Mutating an antibody Fv against a Burkholderia OmpA family protein

The target is an OmpA family protein from Burkholderia: MPFRRVMVTGYTDSQGAHADNVRRSEARARAVATCLRTGGLHAKHFTIAGKGAAEPVAGNATGEGRAQNRRVEIELETA

The starting Fv, numbered sequentially along each chain, is: VH: QVQLQESGPGLVKPSETLSLTCTVSGFSVSGSAWHWVRQAPGKGLEWLGVIDEENTAAYNTPFTSRLTISVDTSKNQFSLKLSSVTAADTAVYYCARDKHNAMDHWGQGTLVTVSS VL: EIVLTQSPDFQSVTPKEKVTITCRASQSVRNFLHWYQQKPDQSPKLLIKHASTLVSGIPSRFSGSGSGTDFTLTINSLEAEDAATYYCQQSLGEPPTFGQGTKLEIK

Folding the sequences together gives this model.
Amino acid sequence: MPFRRVMVTGYTDSQGAHADNVRRSEARARAVATCLRTGGLHAKHFTIAGKGAAEPVAGNATGEGRAQNRRVEIELETA
Amino acid sequence: QVQLQESGPGLVKPSETLSLTCTVSGFSVSGSAWHWVRQAPGKGLEWLGVIDEENTAAYNTPFTSRLTISVDTSKNQFSLKLSSVTAADTAVYYCARDKHNAMDHWGQGTLVTVSS
Amino acid sequence: EIVLTQSPDFQSVTPKEKVTITCRASQSVRNFLHWYQQKPDQSPKLLIKHASTLVSGIPSRFSGSGSGTDFTLTINSLEAEDAATYYCQQSLGEPPTFGQGTKLEIK
């Protein structure tokens, strides 16, 4: 069954300039969205967003935490 | 078996630079991130900064202009330099190892007194 | 900066009683909240990591709970050796911060 919406949101760690981080996170999300489509995920809408360094899931003070923040999140909405 | 030991002068004059070294044994200094934390007499714990596996340092805001944390891999040590000290910098200074964003091993602490 | 507020600041406690210490964060730290014990003239010692994970070698009478902004350290049946100051510490926000501490004394 196809989804109504697939939201793909990219994130960075806190290093670097804000504008660069937004751009890189969006590019990451777009690459993942493309991979999902070619892998057979069907939806009426794909929404792609880059949030840069917002919403960390681990501490940015260490390399370990920064690696966790460099991520893509996928939210699925059913019909 | 990881052990950390702080060392350095116990007395520093106002306006000078406080310099401490943490010697790490039983673990490579390159394999983790390393914190400095201090505690003024009778007071709570204050995070100073960290240096990580990528040689990236982060400092608590009040110390950004005065604090440098660095690593010497050849001696398996990391160090702290705090410039322009005042009596407010009198404290026990601890070094600590980071593991998964928690400080799982601490040195014994060294008291540094800033006094004329 | 994320402020951690502990309660109580001080408590005098009878052995064998259950002790509860709370830590409240000014904004969510998820589970990146850790508890340390500091006995007089000693270094802090990690007791609980990531809100509820007991560190190897720490007695099972210690436990942690909570997520987000409200956290609790529990000592189930206090021992005399547990007289110490306890600190919570968050590692999600920049900078990492400590609570002000909770001092436990034996009555």

All structures and binding changes described here are computed predictions, not laboratory observations.

Versus the starting design, the mutant with VH E54D and D98S is predicted to be a much weaker binder. VH Glu54 starts out in a salt bridge with target Arg66, while VH Asp98 sits near the like-charged target Glu64. The mutant cannot be placed reliably, but the shorter aspartate at 54 may struggle to reach the arginine.

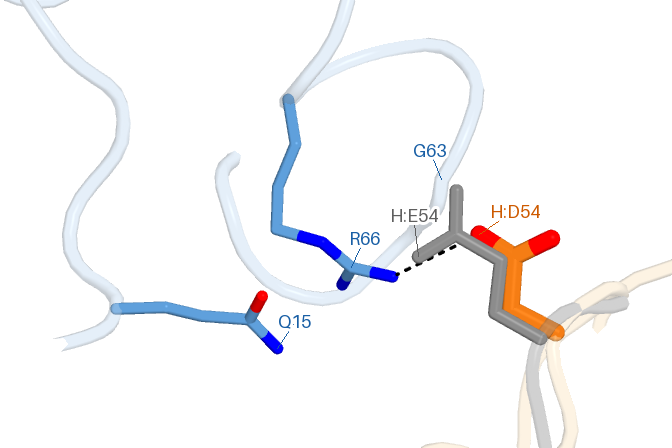
VH E54D near target Arg66, with the old side chain gray, the new one orange and target residues blue. The close-ups each come from a single predicted structure, whose polar contacts are dashed; the text goes by what most predictions agree on, which may be fewer bonds.

According to the structural model, VL L92P with E94H decreases binding. Originally, VL Leu92 rests against target Val57 and Ala58, and VL Glu94 against target Asn60. The new contacts are uncertain, though proline could both shrink the hydrophobic contact and reshape CDR-L3.

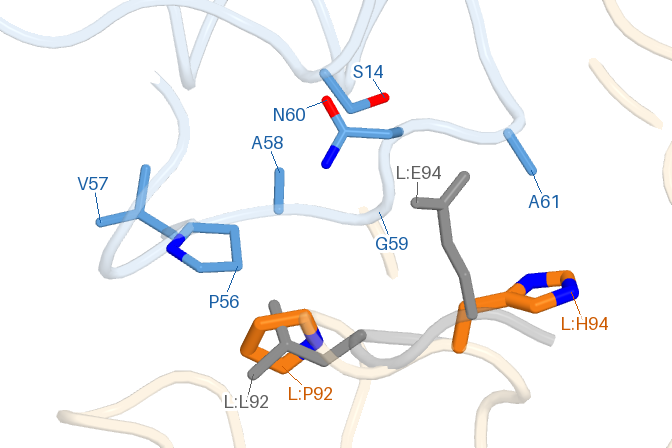
VL L92P and E94H beside target Val57, Ala58 and Asn60.

Consider VH H100D with VL F32N, which is expected to improve binding and becomes the current lead. VL Phe32 lies against target Ala58, whereas asparagine hydrogen-bonds to the backbone of target Val57. VL Ser91 and Glu94 also gain bonds to the target backbone, at Gly59 and Ala61. These may outweigh an apparent cost in CDR-H3, where VH Asp100 keeps a backbone bond to target Glu64 but trades histidine's packing and additional hydrogen bond for a like charge.

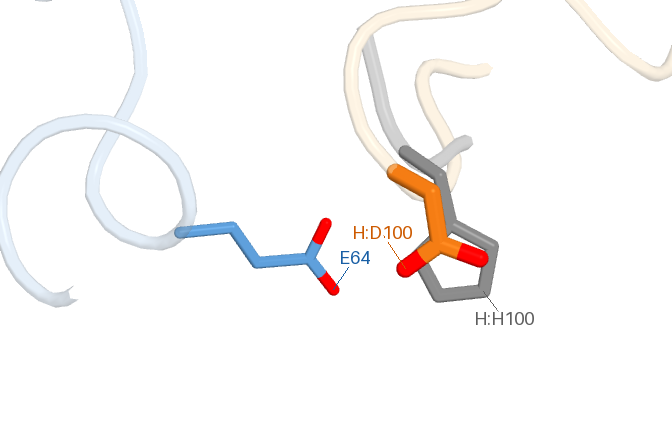
VH H100D next to target Glu64.

VH D52Y with VL L92Y sharply weakens predicted binding. In the current lead, VH Asp52 touches target Thr62 and pairs with target Arg66, while VL Leu92 covers target Pro56 through Ala58. No dependable structure emerges, but one tyrosine removes a useful charge, and either may be too bulky.

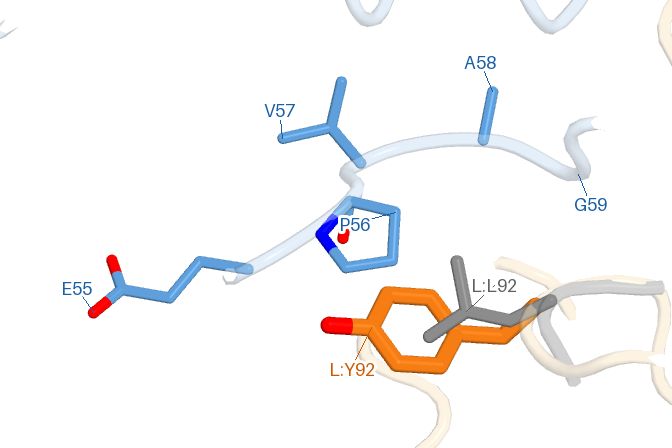
VL L92Y overlaid on the current lead's pose, by target Pro56, Val57 and Ala58.

Versus the current lead, the mutant with VH N101G plus VL N32F and S91G is modelled as far weaker, with its placement unresolved. Glycine cannot reproduce the side-chain hydrogen bonds from VH Asn101 to target Gly59 and Thr62, nor phenylalanine the bond from VL Asn32 to target Val57. The glycines may also loosen both CDR3 loops.

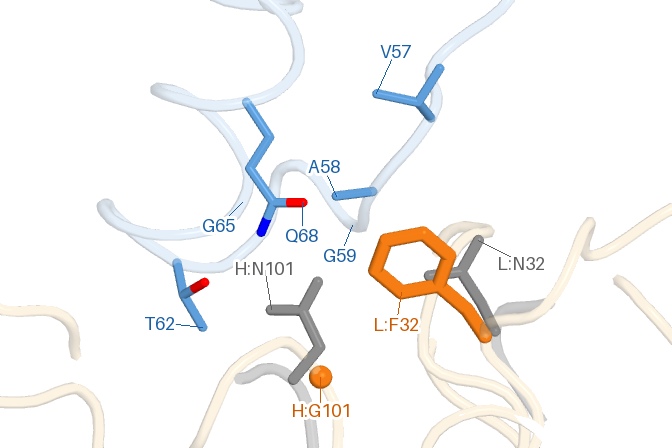
VH N101G and VL N32F overlaid on the current lead's pose, near target Val57, Gly59 and Thr62.

According to the model, VH E54D with VL N32F and L92I greatly decreases binding. The replaced residues provide the salt bridge to target Arg66, a hydrogen bond to target Val57 and packing along target Pro56 through Ala58. Without a trustworthy pose, it is unclear which suffers most.

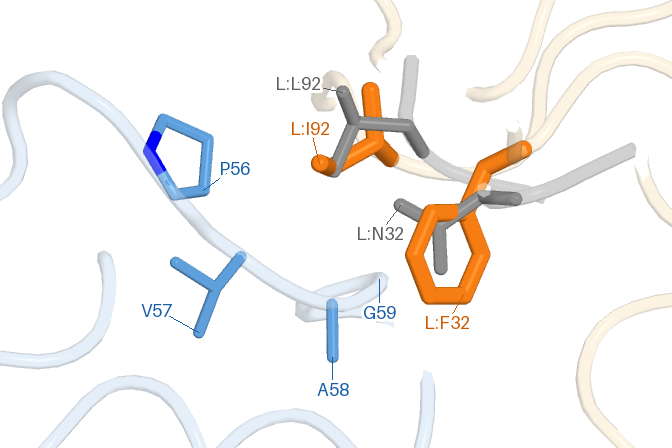
VL L92I and N32F alongside target Pro56 through Gly59.

Consider VH E53S, E54T and D100K, which together are expected to worsen binding. VH Lys100 packs against target Glu64, a seemingly better charge match than aspartate. However, VH Ser53 loses glutamate's bond to the backbone of target Gly63, and VH Thr54 only grazes target Arg66. The missing salt bridge may cost more than lysine offers.

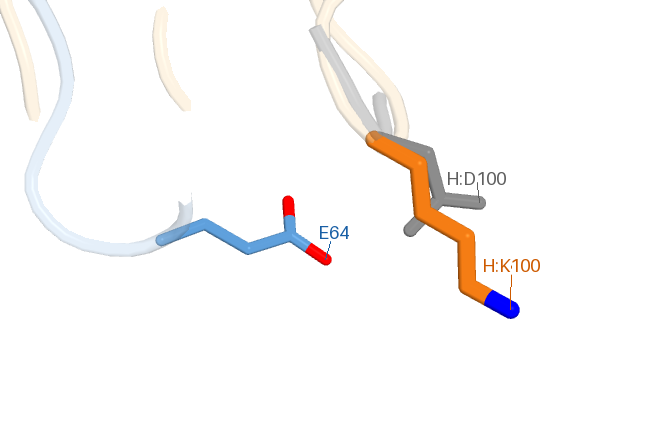
VH D100K next to target Glu64.

VH A57T and N101L with VL P96L improve predicted binding, giving a new lead. VH residue 101 exchanges its hydrogen bonds to target Gly59 and Thr62 for packing against Glu64 and Gly65 in a target helix, suggesting that leucine's shape suits this spot. VL Leu96 now brushes target Ala61, while VH residue 57 still makes no lasting contact. VH Asp52 also regains a bond to the backbone of target Gly63, and no single mutation can take the credit.

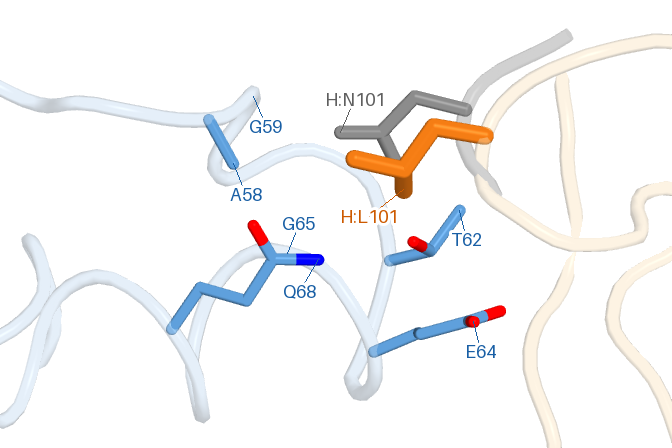
VH N101L among target Gly59, Thr62, Glu64 and Gly65.

Against the current lead, the mutant with VH D52L and D100N plus VL L92V is predicted to bind far more weakly. Its geometry is uncertain, but leucine can supply neither VH Asp52's salt bridge to target Arg66 nor its bond to target Gly63. That loss, and a shorter VL side chain beside target Pro56 and Ala58, may swamp any relief from removing a negative charge near target Glu64.

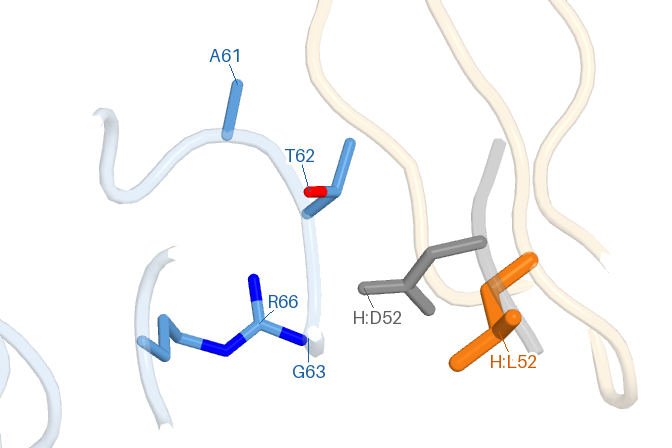
VH D52L overlaid on the current lead's pose, near target Thr62, Gly63 and Arg66.

In the model, VL R30T, L92F and E94D strongly decrease binding and leave no convincing pose. In the current lead, VL Arg30 and Glu94 hydrogen-bond to the target backbone at Pro56 and Ala61, with VL Leu92 against target Pro56 and Ala58. Threonine and aspartate may fall short of those bonds, and phenylalanine may fit poorly.

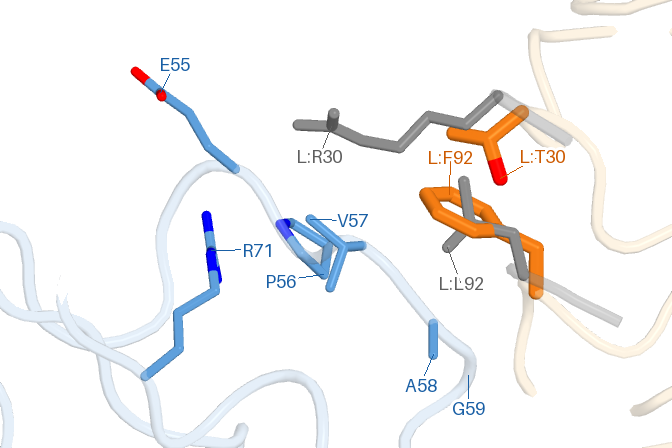
VL L92F and R30T near target Pro56, Val57, Ala58 and Arg71.

Take VH L101F with VL E94L, which is expected to worsen binding considerably. VH Phe101 keeps leucine's contacts and adds target Ala58 and Gln68, but VH Val50 loses its packing against target Thr62. VL Leu94 touches target Asn60 and Ala61 without glutamate's hydrogen bond. Extra nonpolar contact apparently does not make up for these losses.

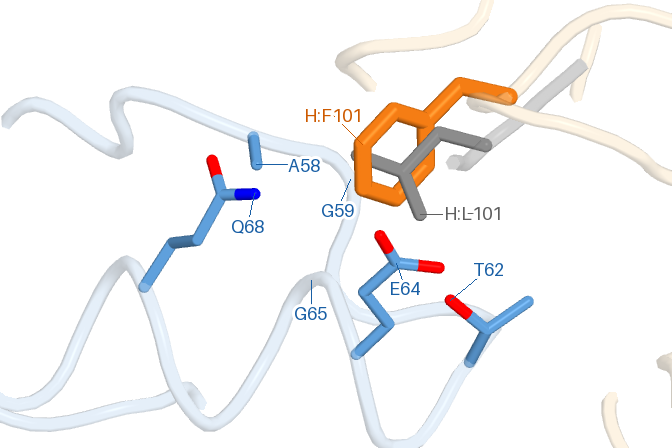
VH L101F among target Ala58, Glu64, Gly65 and Gln68.

VH S28P and D104S with VL S91N improve computed binding, and all are carried forward. VL Ser91 only skims target Gly59, whereas Asn91 forms a backbone-to-backbone hydrogen bond with it. Neither VH position contacts the target steadily before or after, so the contacts explain little, and the benefit may lie in loop shape.

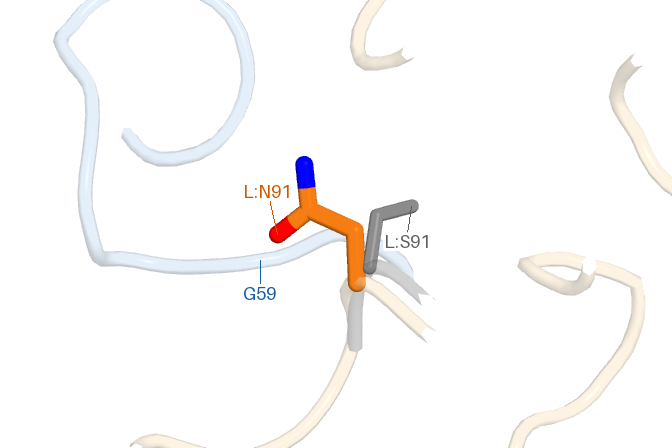
VL S91N beside target Gly59.

Versus the current lead, the mutant with VH L101K plus VL R30P and L96I is predicted to be a far weaker binder, and its position on the target is unsettled. Lysine brings a charge to the spot where VH Leu101 rests against target Glu64 and Gly65, and proline cannot donate VL Arg30's hydrogen bond to target Pro56. VL Leu96 has only a glancing contact with target Ala61 to lose.

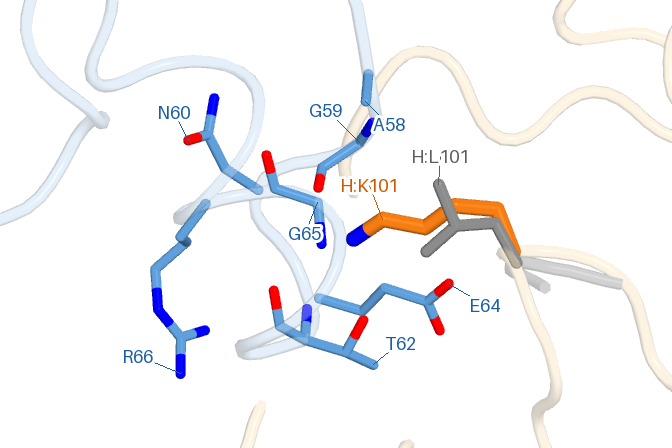
VH L101K overlaid on the current lead's pose, near target Thr62, Glu64 and Gly65.

According to the structural model, VH E54D and S104D with VL N91S decrease binding. VL Ser91 retains the backbone bond to target Gly59, so that bond does not require asparagine, and VH Asp104 makes no steady contact. The clearest change is that VH Asp54 scarcely reaches target Arg66, suggesting that the salt bridge needs glutamate's length.

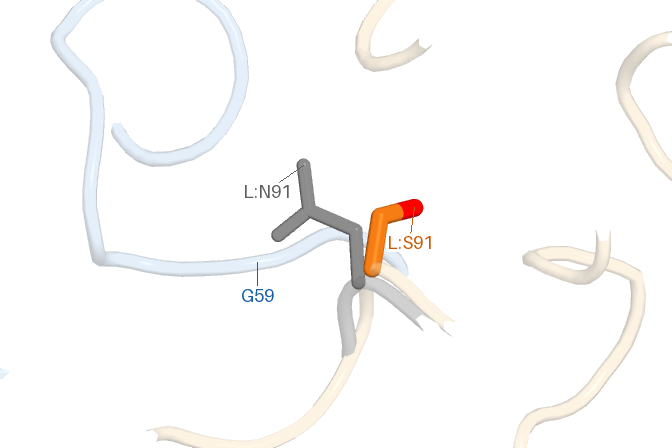
VL N91S beside target Gly59.

Consider VH D52E and L101R with VL N32T, which are expected to make binding much worse. The new contacts cannot be resolved. Glutamate keeps VH Asp52's charge but may be too long to engage target Gly63 and Arg66 in the same way. Arginine may crowd target Glu64 and Gly65, and threonine may miss VL Asn32's bond to target Val57.

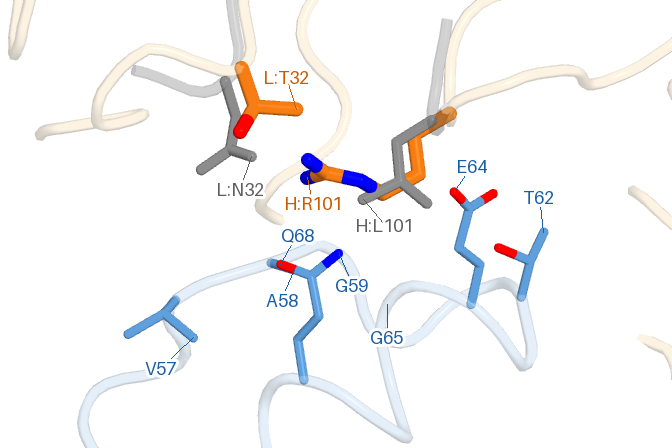
VH L101R and VL N32T near target Val57, Glu64 and Gly65.

VH V50T, E54L and L101M greatly weaken predicted binding. VH Met101 packs against target Glu64 and Gly65, as leucine does, so the cause more likely lies in CDR-H2. There, VH Thr50 keeps only a trace of valine's contact with target Ala61 and Thr62, and VH Leu54 gives up the salt bridge to target Arg66.

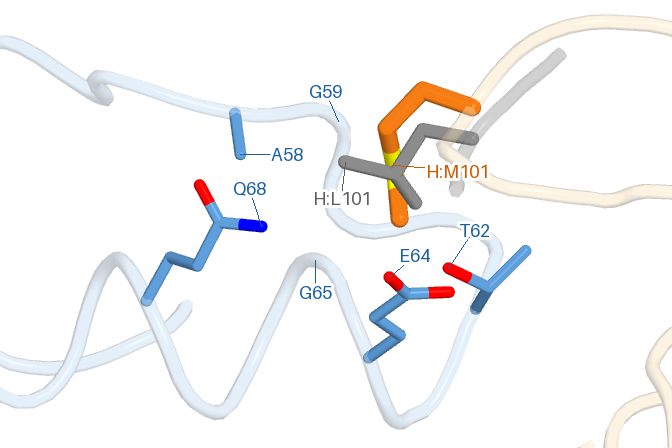
VH L101M among target Thr62, Glu64, Gly65 and Gln68.

Compared with the current lead, the mutant with VH V50L plus VL R30F and E94F is modelled as much weaker and has no reliable pose. Phenylalanine side chains cannot replace the hydrogen bonds from VL Arg30 and Glu94 to target Pro56 and Ala61. Leucine may also be too large where VH Val50 meets target Ala61 and Thr62.

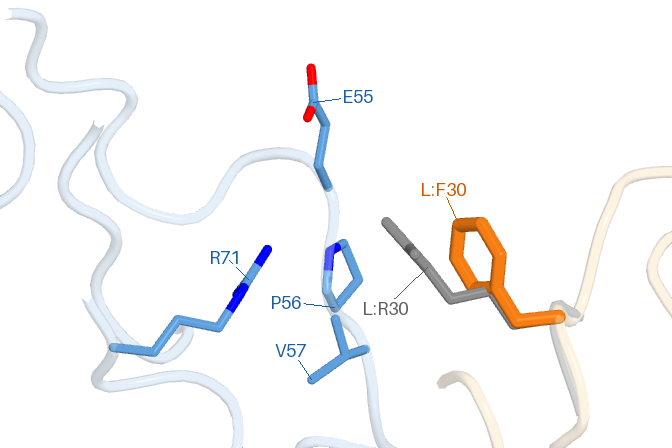
VL R30F overlaid on the current lead's pose, near target Pro56, Val57 and Arg71.

The best design overall carries VH S28P, A57T, H100D, N101L and D104S with VL F32N, S91N and P96L. It is predicted to bind far better than the starting Fv, with moderate confidence in the modelled interface.

Its sequence is: VH: QVQLQESGPGLVKPSETLSLTCTVSGFPVSGSAWHWVRQAPGKGLEWLGVIDEENTTAYNTPFTSRLTISVDTSKNQFSLKLSSVTAADTAVYYCARDKDLAMSHWGQGTLVTVSS VL: EIVLTQSPDFQSVTPKEKVTITCRASQSVRNNLHWYQQKPDQSPKLLIKHASTLVSGIPSRFSGSGSGTDFTLTINSLEAEDAATYYCQQNLGEPLTFGQGTKLEIK

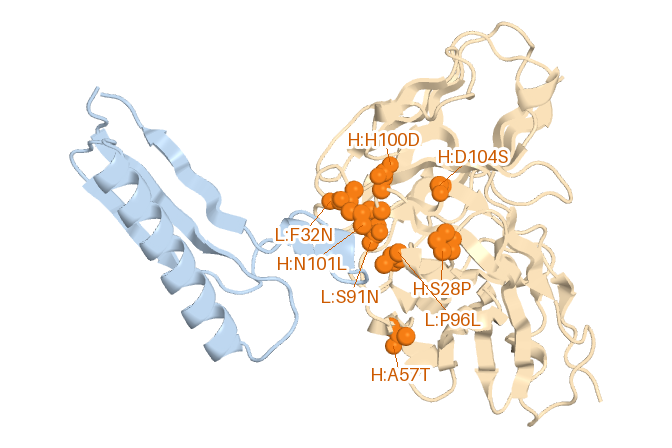
The final complex, with the target pale blue, the binder pale orange and side chains that differ from the start as orange spheres.

The predictions favor a binder that follows the target from Pro56 to Arg66, though mutations always come in groups here, so each preference is an inference. Target Arg66 appears to want acidic partners of the right length, VH Asp52 and Glu54, and every mutant that changes either fares worse. The target loop's exposed backbone favors hydrogen bonds from the side chains of VL Arg30, Asn32 and Glu94 and from the backbone of VL residue 91.

For packing, the predictions favor moderately sized aliphatic residues: VL Leu92 along target Pro56 through Ala58, VH Val50 against target Ala61 and Thr62, and VH Leu101 against target Glu64 and Gly65. They argue against aromatics at VL 30, 32, 92 and 94, and against glycine, phenylalanine or a positive charge at VH 101. Negative charge near target Glu64 seems tolerable, and relieving it does not appear worth losing a salt bridge to target Arg66.